Biochemist: The target is tail completion protein gp17 from Methanobrevibacter sp.: MVNAKKIYSQLLSNARILEIIPEENIFNSYPSLISQFPCIIFLDENQNDIEYADNKSLATRCSVSIHVFSKKIDGYPTTSEIALVVTEVMNNDFWNCSSNGEVSDPQQDVEHRVLNFNKSILY

The starting nanobody, numbered sequentially along its chain, is: QVQLQESGGGLVQAGGSLRLSCAASGSTSSINFMGWYRQAPGKQRELVAVILKTVIFYADSVKGRFTISRDNAKNTVYLQMDSLRPEDTAVYYCNAVDTGGNPKAYWGQGTQVTVSS

Structure prediction before any mutation:
Amino acid sequence: MVNAKKIYSQLLSNARILEIIPEENIFNSYPSLISQFPCIIFLDENQNDIEYADNKSLATRCSVSIHVFSKKIDGYPTTSEIALVVTEVMNNDFWNCSSNGEVSDPQQDVEHRVLNFNKSILY
Amino acid sequence: QVQLQESGGGLVQAGGSLRLSCAASGSTSSINFMGWYRQAPGKQRELVAVILKTVIFYADSVKGRFTISRDNAKNTVYLQMDSLRPEDTAVYYCNAVDTGGNPKAYWGQGTQVTVSS
């Protein structure tokens, strides 16, 4: 999808992102095997909804889920730290964060956080 | 909500194989992440293998020996465990994450895998 390629490019061009996540650990929506942490996987769900305004304007709503993984070990960034920088990158392209939640259990060795973003684009 | 039903655990000799399965039922439309964690006595619950749509991850300790797969039509995830070792002995937990709205994790009750030497 066009949005996935743009998001991927924006993440790879951000120096703060590349300081905390190796370039090869940032994955867009294609199948791959992940072997390294920390990593980012984003899925372009792009279930475009048609939005109507009272003035009969049409808008396409795009959404994306960004999954952030890290380890609970010294030397690894937290998923909260990664999420902060990811959110700044997404906000700069006018994506709104609709949710940000850690979904890992405290006893897990791998930290997992899901960020959901949406954006309306006028047709 | 989401209910997870695990099956396939048991006792096996080292070098043997087991296949675990976990079926998700209930409100599953936003379940895009499923996988397996394990916990041995006195240890943290460790990630074993997870699948996020088509993206797969394995812990280093199981790469090449375990294979995760998912049947999306049945919302069922499988873990094929080959070349089992005594250190694979643990309770294996199915995990599913609802990624829509406010993300939430669900866990199965666990199934015991015991590998004897």
């Amino acid at each position: 999808m066009v949005n996935a390629k743009k998001i991927y490019s924006q993440l790879l061009s951000n120096a703060r992102i590349l300081e905390i996540i190796p370039e090869e650990n940032i994955f867009n929506s294609y199948p791959s095997l992940i072997s390294q942490f920390p990593c980012i996987i984003f899925l372009d769900e792009n279930q475009n909804d048609i939005e109507y305004a009272d003035n009969k304007s049409l808008a396409t709503r795009c959404s994306v889920s960004i999954h952030v993984f890290s380890k609970k070990i010294d030397g690894y960034p937290t998923t909260s730290e990664i999420a902060l920088v990811v959110t700044e990158v997404m906000n700069n392209d006018f994506w709104n964060c609709s949710s940000n939640g850690e979904v890992s259990d405290p006893q897990q060795d791998v930290e997992h956080r899901v960020l959901n973003f949406n954006k309306s684009i006028l047709y | 909500q989401v209910q997870l039903q695990e099956s396939g655990g048991g006792l096996v000799q080292a070098g043997g194989s087991l296949r675990l399965s976990c079926a998700a039922s209930g409100s599953t439309s936003s379940i895009n992440f499923m996988g397996w964690y394990r916990q041995a006595p006195g240890k943290q619950r460790e990630l074993v293998a997870v699948i996020l749509k088509t993206v797969i991850f394995y812990a280093d300790s199981v790469k090449g020996r375990f294979t995760i797969s998912r049947d999306n039509a049945k919302n069922t995830v499988y873990l094929q465990m080959d070349s089992l070792r005594p250190e694979d002995t643990a309770v294996y937990y199915c995990n599913a994450v609802d990624t829509g709205g406010n993300p939430k994790a669900y866990w199965g009750q666990g199934t015991q895998v015991t590998v004897s030497s």

Structural biologist: All the structures and binding effects here are computed, not measured.

Biochemist: Does p.Phe57Ile, in the binder's CDR2, loosen its hold on the target?

Structural biologist: No, the predicted hold becomes firmer. Phe57 packs against target Ile34 and Phe37; isoleucine keeps both and adds Ile41 and Phe69, so a branched aliphatic side chain seems to fit this hydrophobic patch better. Binder Tyr58 also gains a backbone hydrogen bond with target Ile34. This design becomes the parent sequence.

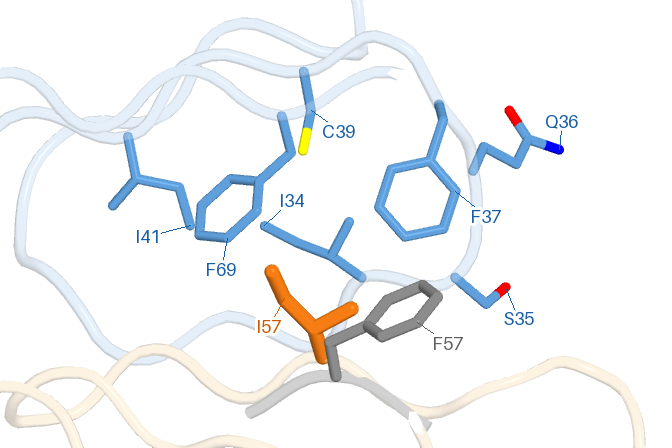
The p.Phe57Ile site, with the old side chain gray, the new one orange, and target residues including Ile34, Phe37, Ile41 and Phe69 blue. Only one of the repeated predictions is pictured each time, with dashes for its possible hydrogen bonds; the description keeps to bonds found in a majority of the models.

Biochemist: Does the p.Phe33Tyr design bind more tightly than the parent sequence?

Structural biologist: No, it is predicted to bind about as tightly, so Phe33 stays. This CDR1 ring touches target His67, Phe69 and His112. Tyrosine keeps only the last two, and its hydroxyl finds no hydrogen-bond partner on the target.

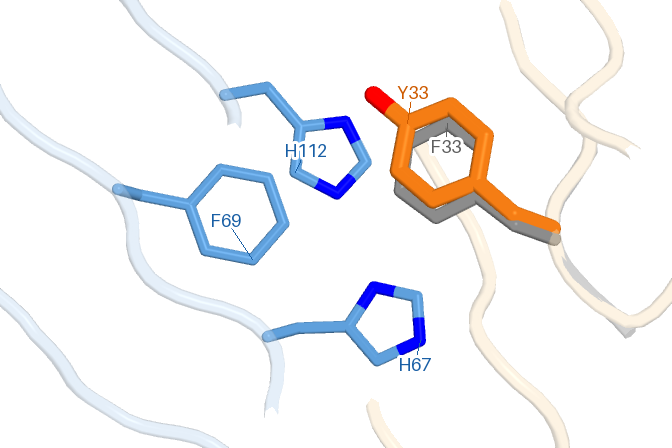
Binder p.Phe33Tyr beside target His67, Phe69 and His112.

Biochemist: Does p.Pro103Asp, in CDR3, improve binding?

Structural biologist: No, it makes predicted binding far worse and is dropped. Pro103 rests on target Val114, whereas the aspartate design cannot be placed reliably. A charge beside that nonpolar side chain may be costly to strip of water.

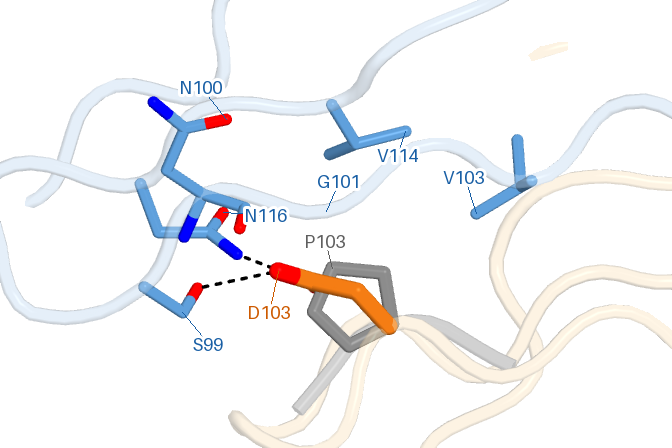
Binder p.Pro103Asp near target Ser99, Val103 and Val114.

Biochemist: Should I prioritize p.Pro103Leu with p.Ala105Leu when choosing binders to make?

Structural biologist: No, deprioritize the pair; expected binding falls sharply. In the parent sequence these compact CDR3 residues meet target Val114 and Val103, respectively. Two leucines may crowd that surface, but there is no dependable complex to inspect, and this design cannot separate their effects.

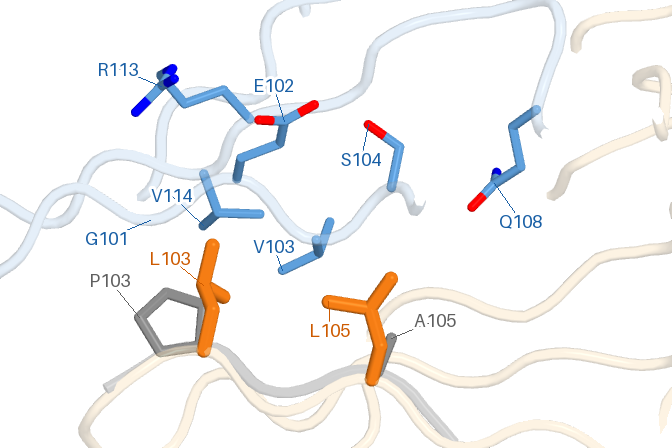
Binder p.Pro103Leu and p.Ala105Leu laid onto the parent sequence's pose, by target Val103 and Val114.

Biochemist: Should I expect p.Phe33Tyr with p.Thr54Leu to leave binding intact, or change it?

Structural biologist: Expect it to stay intact; neither is adopted. Tyr33 again loses target His67. In CDR2, Leu54 still touches target Pro31, but trades threonine's hydrogen bond to the Ser29 backbone for a backbone bond with target Ser32. Binder Gln44 also picks up target Gln108, without a net benefit.

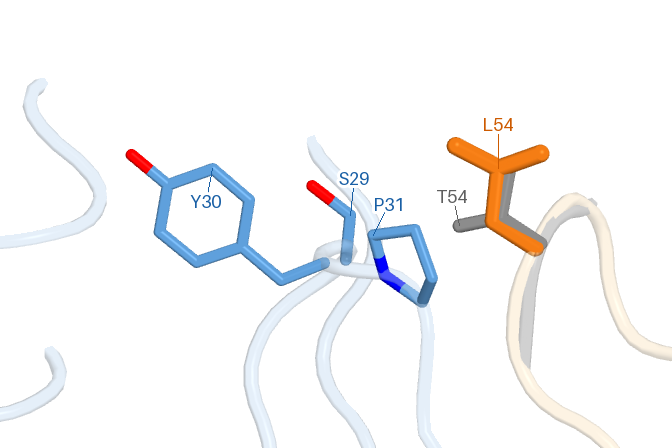
Binder p.Thr54Leu alongside target Ser29, Tyr30 and Pro31.

Biochemist: Does p.Pro103Leu with p.Lys104Phe weaken the hold?

Structural biologist: No, the modelled hold is essentially unaffected, and the parent sequence stands. Leu103 keeps target Val114 and adds Ser99 and Gly101. Binder Lys104 only grazes target Val103, and phenylalanine finds no lasting contact. Binder Gly101 loses its hydrogen bonds to target Ser99 and Asn116, while target Glu45 swaps a salt bridge with binder Lys53 for a hydrogen bond with binder Asn32. Since Leu103 is tolerated here, p.Ala105Leu looks the likelier problem in the double-leucine design.

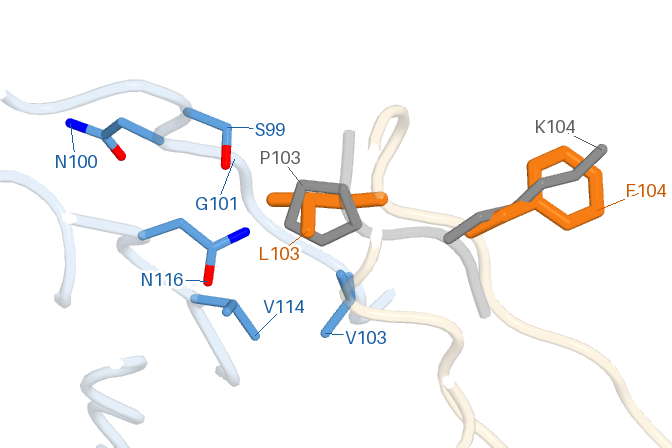
Binder p.Pro103Leu and p.Lys104Phe with target Ser99, Gly101, Val103 and Val114.

Biochemist: Does the design with p.Asn32Asp and p.Thr54Glu bind more tightly than the parent sequence?

Structural biologist: Yes, more tightly in the prediction, and both are carried forward. In CDR1, Asn32 hardly reaches target Glu45; aspartate packs against target Leu43 but lies near Glu45's like charge, and binder Lys53 loses its salt bridge there. Glu54 keeps target Pro31 and exchanges the Ser29 hydrogen bond for a backbone bond with target Ser32. Leucine makes that same exchange in a neutral design, so the contacts don't readily explain the gain, and neither substitution can take sole credit.

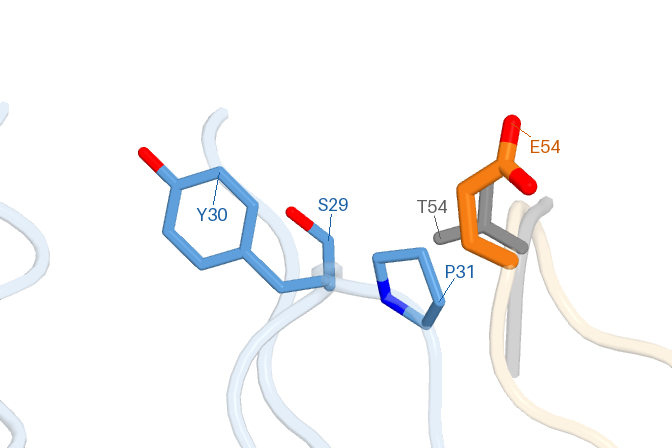
Binder p.Thr54Glu next to target Ser29, Tyr30 and Pro31.

Biochemist: Does p.Glu54Arg with p.Pro103Arg improve binding?

Structural biologist: No, it makes computed binding worse, so both are discarded. Arg54 keeps glutamate's contacts and adds a hydrogen bond to the target's Ser29 backbone. Arg103 extends from target Val114 to Ser99, Asn100 and Gly101. However, binder Thr99 loses target Val114, binder Ala105 loses target Val103, and binder Gly101 loses its bond to target Ser99. The extra reach may unsettle CDR3, though the charge reversal at binder position 54 could also matter.

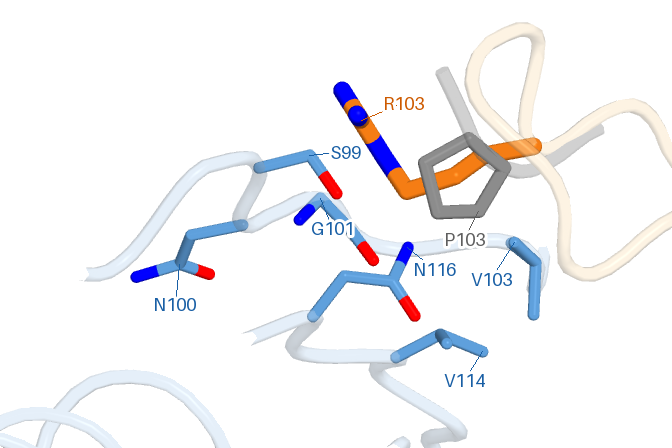
Binder p.Pro103Arg among target Ser99, Asn100, Gly101 and Val114.

Biochemist: Should I prioritize p.Leu52Phe with p.Thr99Val?

Structural biologist: No, set it aside; predicted binding falls steeply. In CDR2, Phe52 touches target Ile41, Leu43 and His67, just as leucine does. In CDR3, Val99 preserves the packing on target Val114 and the backbone bond to Asn116. Binder Val55 loses target Ser29 and Ser32, perhaps because the larger ring shifts CDR2, but the contacts explain little of so large a drop.

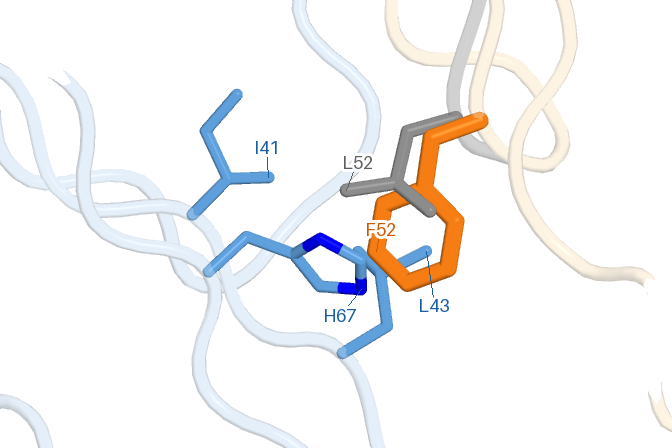
Binder p.Leu52Phe facing target Ile41, Leu43 and His67.

Biochemist: Should I expect p.Val55Arg to leave binding intact, or change it?

Structural biologist: Expect a change, much for the worse, so valine stays. This CDR2 residue sits among target Ser29, Ser32, Ile34 and Ile41. Arginine keeps only Ile41, reaching instead to target Phe27 and Tyr30 and bonding to the Asn28 and Tyr30 backbones. Binder Glu54 loses its backbone bond with target Ser32, and binder Ile57 loses target Phe37. A long, charged side chain apparently disturbs the whole segment, and a new salt bridge from binder Arg45 to target Asp105 doesn't compensate.

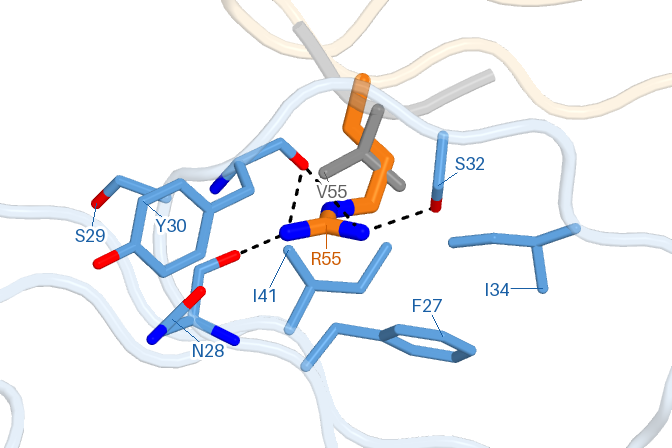
Binder p.Val55Arg amid target Phe27, Asn28, Tyr30, Ile34 and Ile41.

Biochemist: Does p.Ile57Glu with p.Tyr58Phe reduce the hold?

Structural biologist: Yes, the predicted hold is greatly reduced, and the pair is rejected. In the parent sequence, Ile57 meets target Ile34, Phe37, Ile41 and Phe69, while binder Tyr58 lies against target Leu33 and pairs its backbone with Ile34. The new design has no trustworthy binding arrangement. Putting a carboxylate into that hydrophobic patch is the probable cause, although it isn't tested alone.

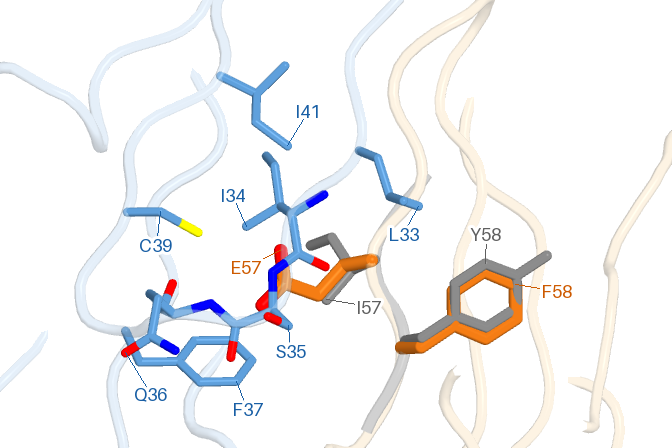
Binder p.Ile57Glu and p.Tyr58Phe superimposed on the parent sequence's pose, with target Leu33, Ile34, Phe37 and Ile41.

Biochemist: Does combining p.Phe33Tyr and p.Leu52Phe give tighter binding than the parent sequence?

Structural biologist: No, modelled binding is far weaker, and neither is kept. Tyr33 loses target His67 as before, and Phe52 exchanges target Leu43 for Phe69. Binder Glu54, Val55 and Thr99 lose their packing on target Pro31, Ser29 and Val114, respectively. Tyr33 alone is neutral in an earlier parent sequence and both Phe52 designs fare badly, which suggests that binder position 52 accommodates a ring poorly.

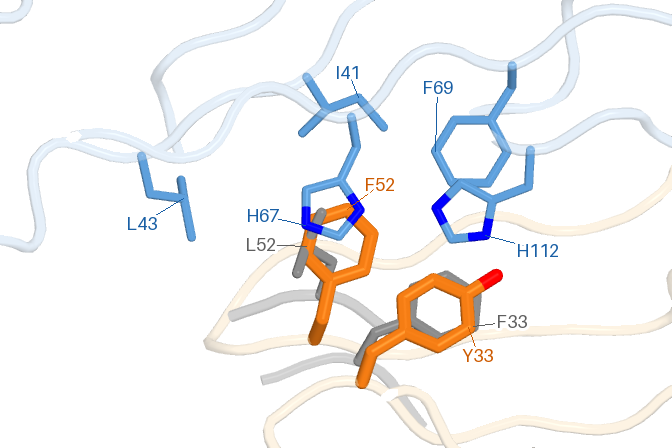
Binder p.Leu52Phe and p.Phe33Tyr against target Ile41, Leu43, His67, Phe69 and His112.

Biochemist: Does p.Glu54Phe with p.Val55Tyr improve binding?

Structural biologist: No, predicted binding worsens, so the parent sequence remains. Phe54 moves onto target Tyr30, giving up Pro31 and the backbone bond with Ser32. Tyr55 retains valine's contacts and adds target Phe27, Leu43 and a hydrogen bond to the Ser29 backbone. The extra packing may not repay the lost backbone pairing, but either ring could be responsible.

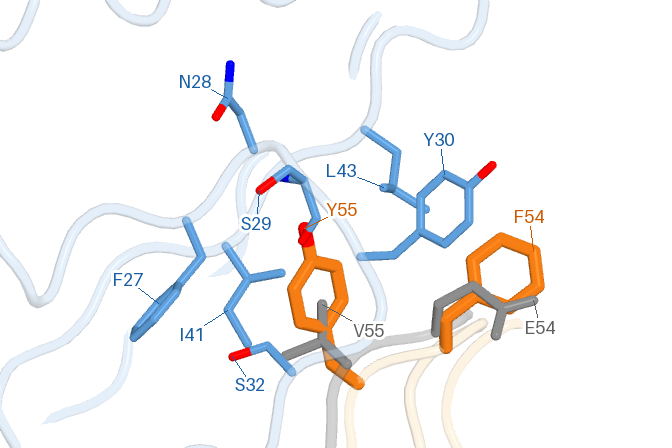
Binder p.Val55Tyr and p.Glu54Phe near target Phe27, Ser29, Tyr30, Ser32 and Leu43.

Biochemist: Should I prioritize p.Phe33Val with p.Tyr58Leu?

Structural biologist: Yes, prioritize it; computed binding rises, and this becomes the parent sequence. Val33 keeps target His112 but releases His67 and Phe69. Leu58 preserves tyrosine's packing on target Leu33 and its backbone bond with Ile34. Binder Leu52 now reaches target Phe69, although it and binder Ile57 both lose target Ile41, and binder Tyr37 loses its hydrogen bond to target Gln108. Smaller side chains may let the surfaces settle together, but the contacts don't establish why the pair helps or which substitution matters.

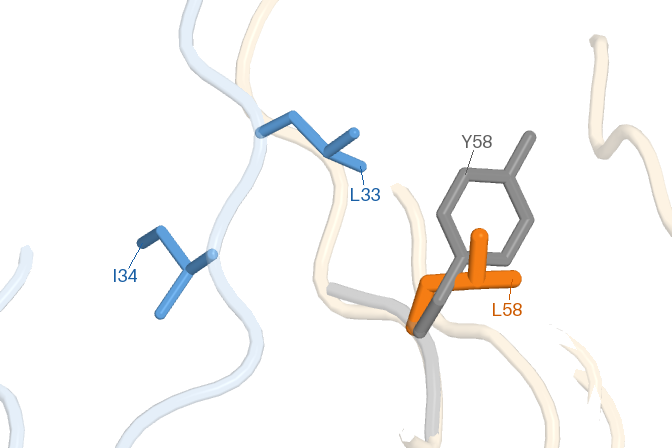
Binder p.Tyr58Leu beside target Leu33 and Ile34.

Biochemist: Should I expect p.Val55Ile to preserve binding, or change it?

Structural biologist: Expect it to be preserved, with valine remaining in the parent sequence. Isoleucine keeps target Ser29, Ile34 and Ile41 and adds Ser32, while binder Leu52 and Ile57 regain target Ile41. There seems to be room for another carbon, but no reward for it.

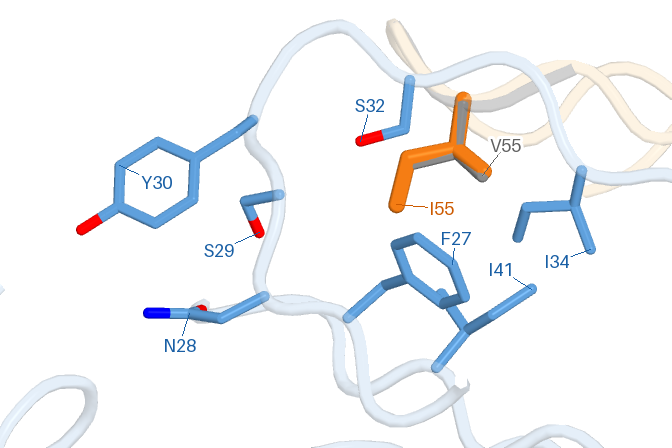
Binder p.Val55Ile among target Ser29, Ser32, Ile34 and Ile41.

Biochemist: Does p.Ile56Leu with p.Thr99Ser loosen the hold?

Structural biologist: No, the predicted hold is about the same, and neither is taken forward. In CDR2, Leu56 loses target Leu33 but keeps the backbone bonds with Ser32 and Ile34. Binder Ser99 likewise loses target Val114 but keeps its backbone bond to Asn116, and binder Val97 gains target His112. At both substituted positions, the backbone may matter more than the exact side chain.

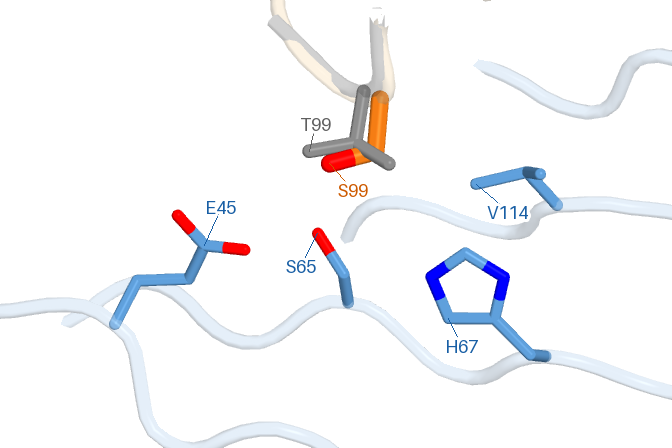
Binder p.Thr99Ser with target Glu45, Ser65, His67 and Val114.

Biochemist: Does the p.Val55Leu design bind more tightly than the parent sequence?

Structural biologist: No, about as tightly by prediction, so valine is retained. Leucine keeps target Ser29 and Ile41 and trades Ile34 for Phe27, Asn28 and Ser32, while binder Ile57 recovers target Ile41. This site appears to accept several modest aliphatic shapes.

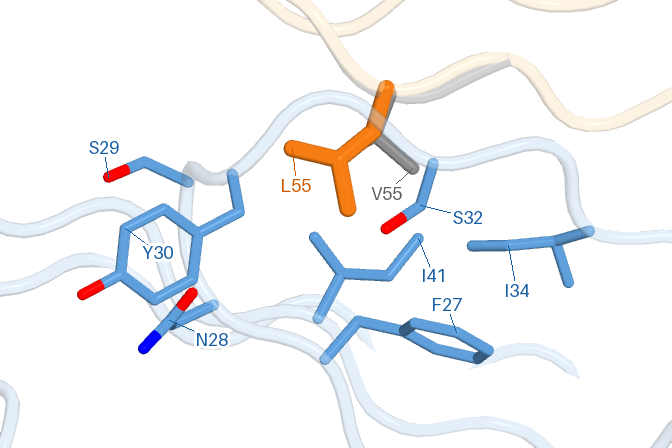
Binder p.Val55Leu near target Phe27, Asn28, Ser29, Ser32 and Ile41.

Biochemist: Does p.Val55Ile with p.Thr99Ser improve binding?

Structural biologist: No, the computed effect is roughly neutral, leaving the parent sequence unchanged. Ile55 again adds target Ser32, and binder Ser99 gives up target Val114 while holding Asn116 through its backbone. Binder Leu52 and Ile57 regain target Ile41, with Leu52 leaving target Phe69, and binder Tyr37 recovers its bond to target Gln108. These small exchanges seem to balance.

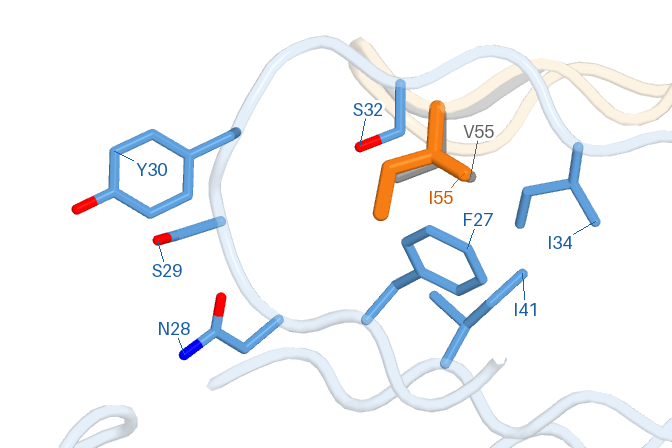
Binder p.Val55Ile alongside target Ser29, Ser32, Ile34 and Ile41.

Biochemist: Which design is best overall?

Structural biologist: The one carrying p.Asn32Asp, p.Phe33Val, p.Thr54Glu, p.Phe57Ile and p.Tyr58Leu. Its predicted binding is far better than the starting nanobody's, and its interface is modelled with confidence. Its sequence is: QVQLQESGGGLVQAGGSLRLSCAASGSTSSIDVMGWYRQAPGKQRELVAVILKEVIILADSVKGRFTISRDNAKNTVYLQMDSLRPEDTAVYYCNAVDTGGNPKAYWGQGTQVTVSS

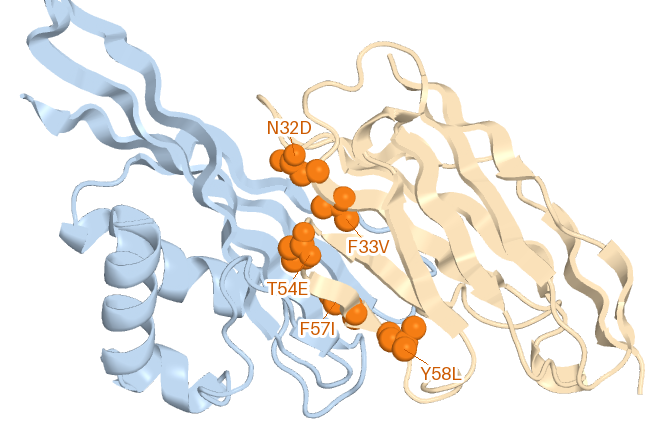
The whole final complex, with the target pale blue, the binder pale orange, and side chains that differ from the start as orange spheres.

Biochemist: What does this target want from a binder?

Structural biologist: The predictions favor a CDR2 that pairs its backbone with target Ser32 and Ile34, through binder positions 54, 56 and 58, and presents aliphatic side chains. Binder Ile57, against target Ile34, Phe37 and Phe69, is the one gain traced to a single substitution. Leucine suits binder position 52, and valine, isoleucine or leucine suits 55. Binder Asp32 with Glu54, and Val33 with Leu58, are supported only as pairs.

In CDR3, the predictions favor keeping compact residues at 99, 103 and 105 against target Val114 and Val103, although serine at 99 and leucine at 103 can be tolerated. Framework Tyr37, Arg45, Leu47 and Trp107 engage the target stretch from Asp105 to Val110, but are never varied.

Avoid arginine at binder position 55 and aspartate at 103. On the evidence of paired substitutions, also avoid phenylalanine at 52, glutamate at 57, leucine at 105, arginines at both 54 and 103, and rings at both 54 and 55. A larger side chain often touches more of this target without improving predicted binding, so favor modest ones that leave the backbone pairing in place.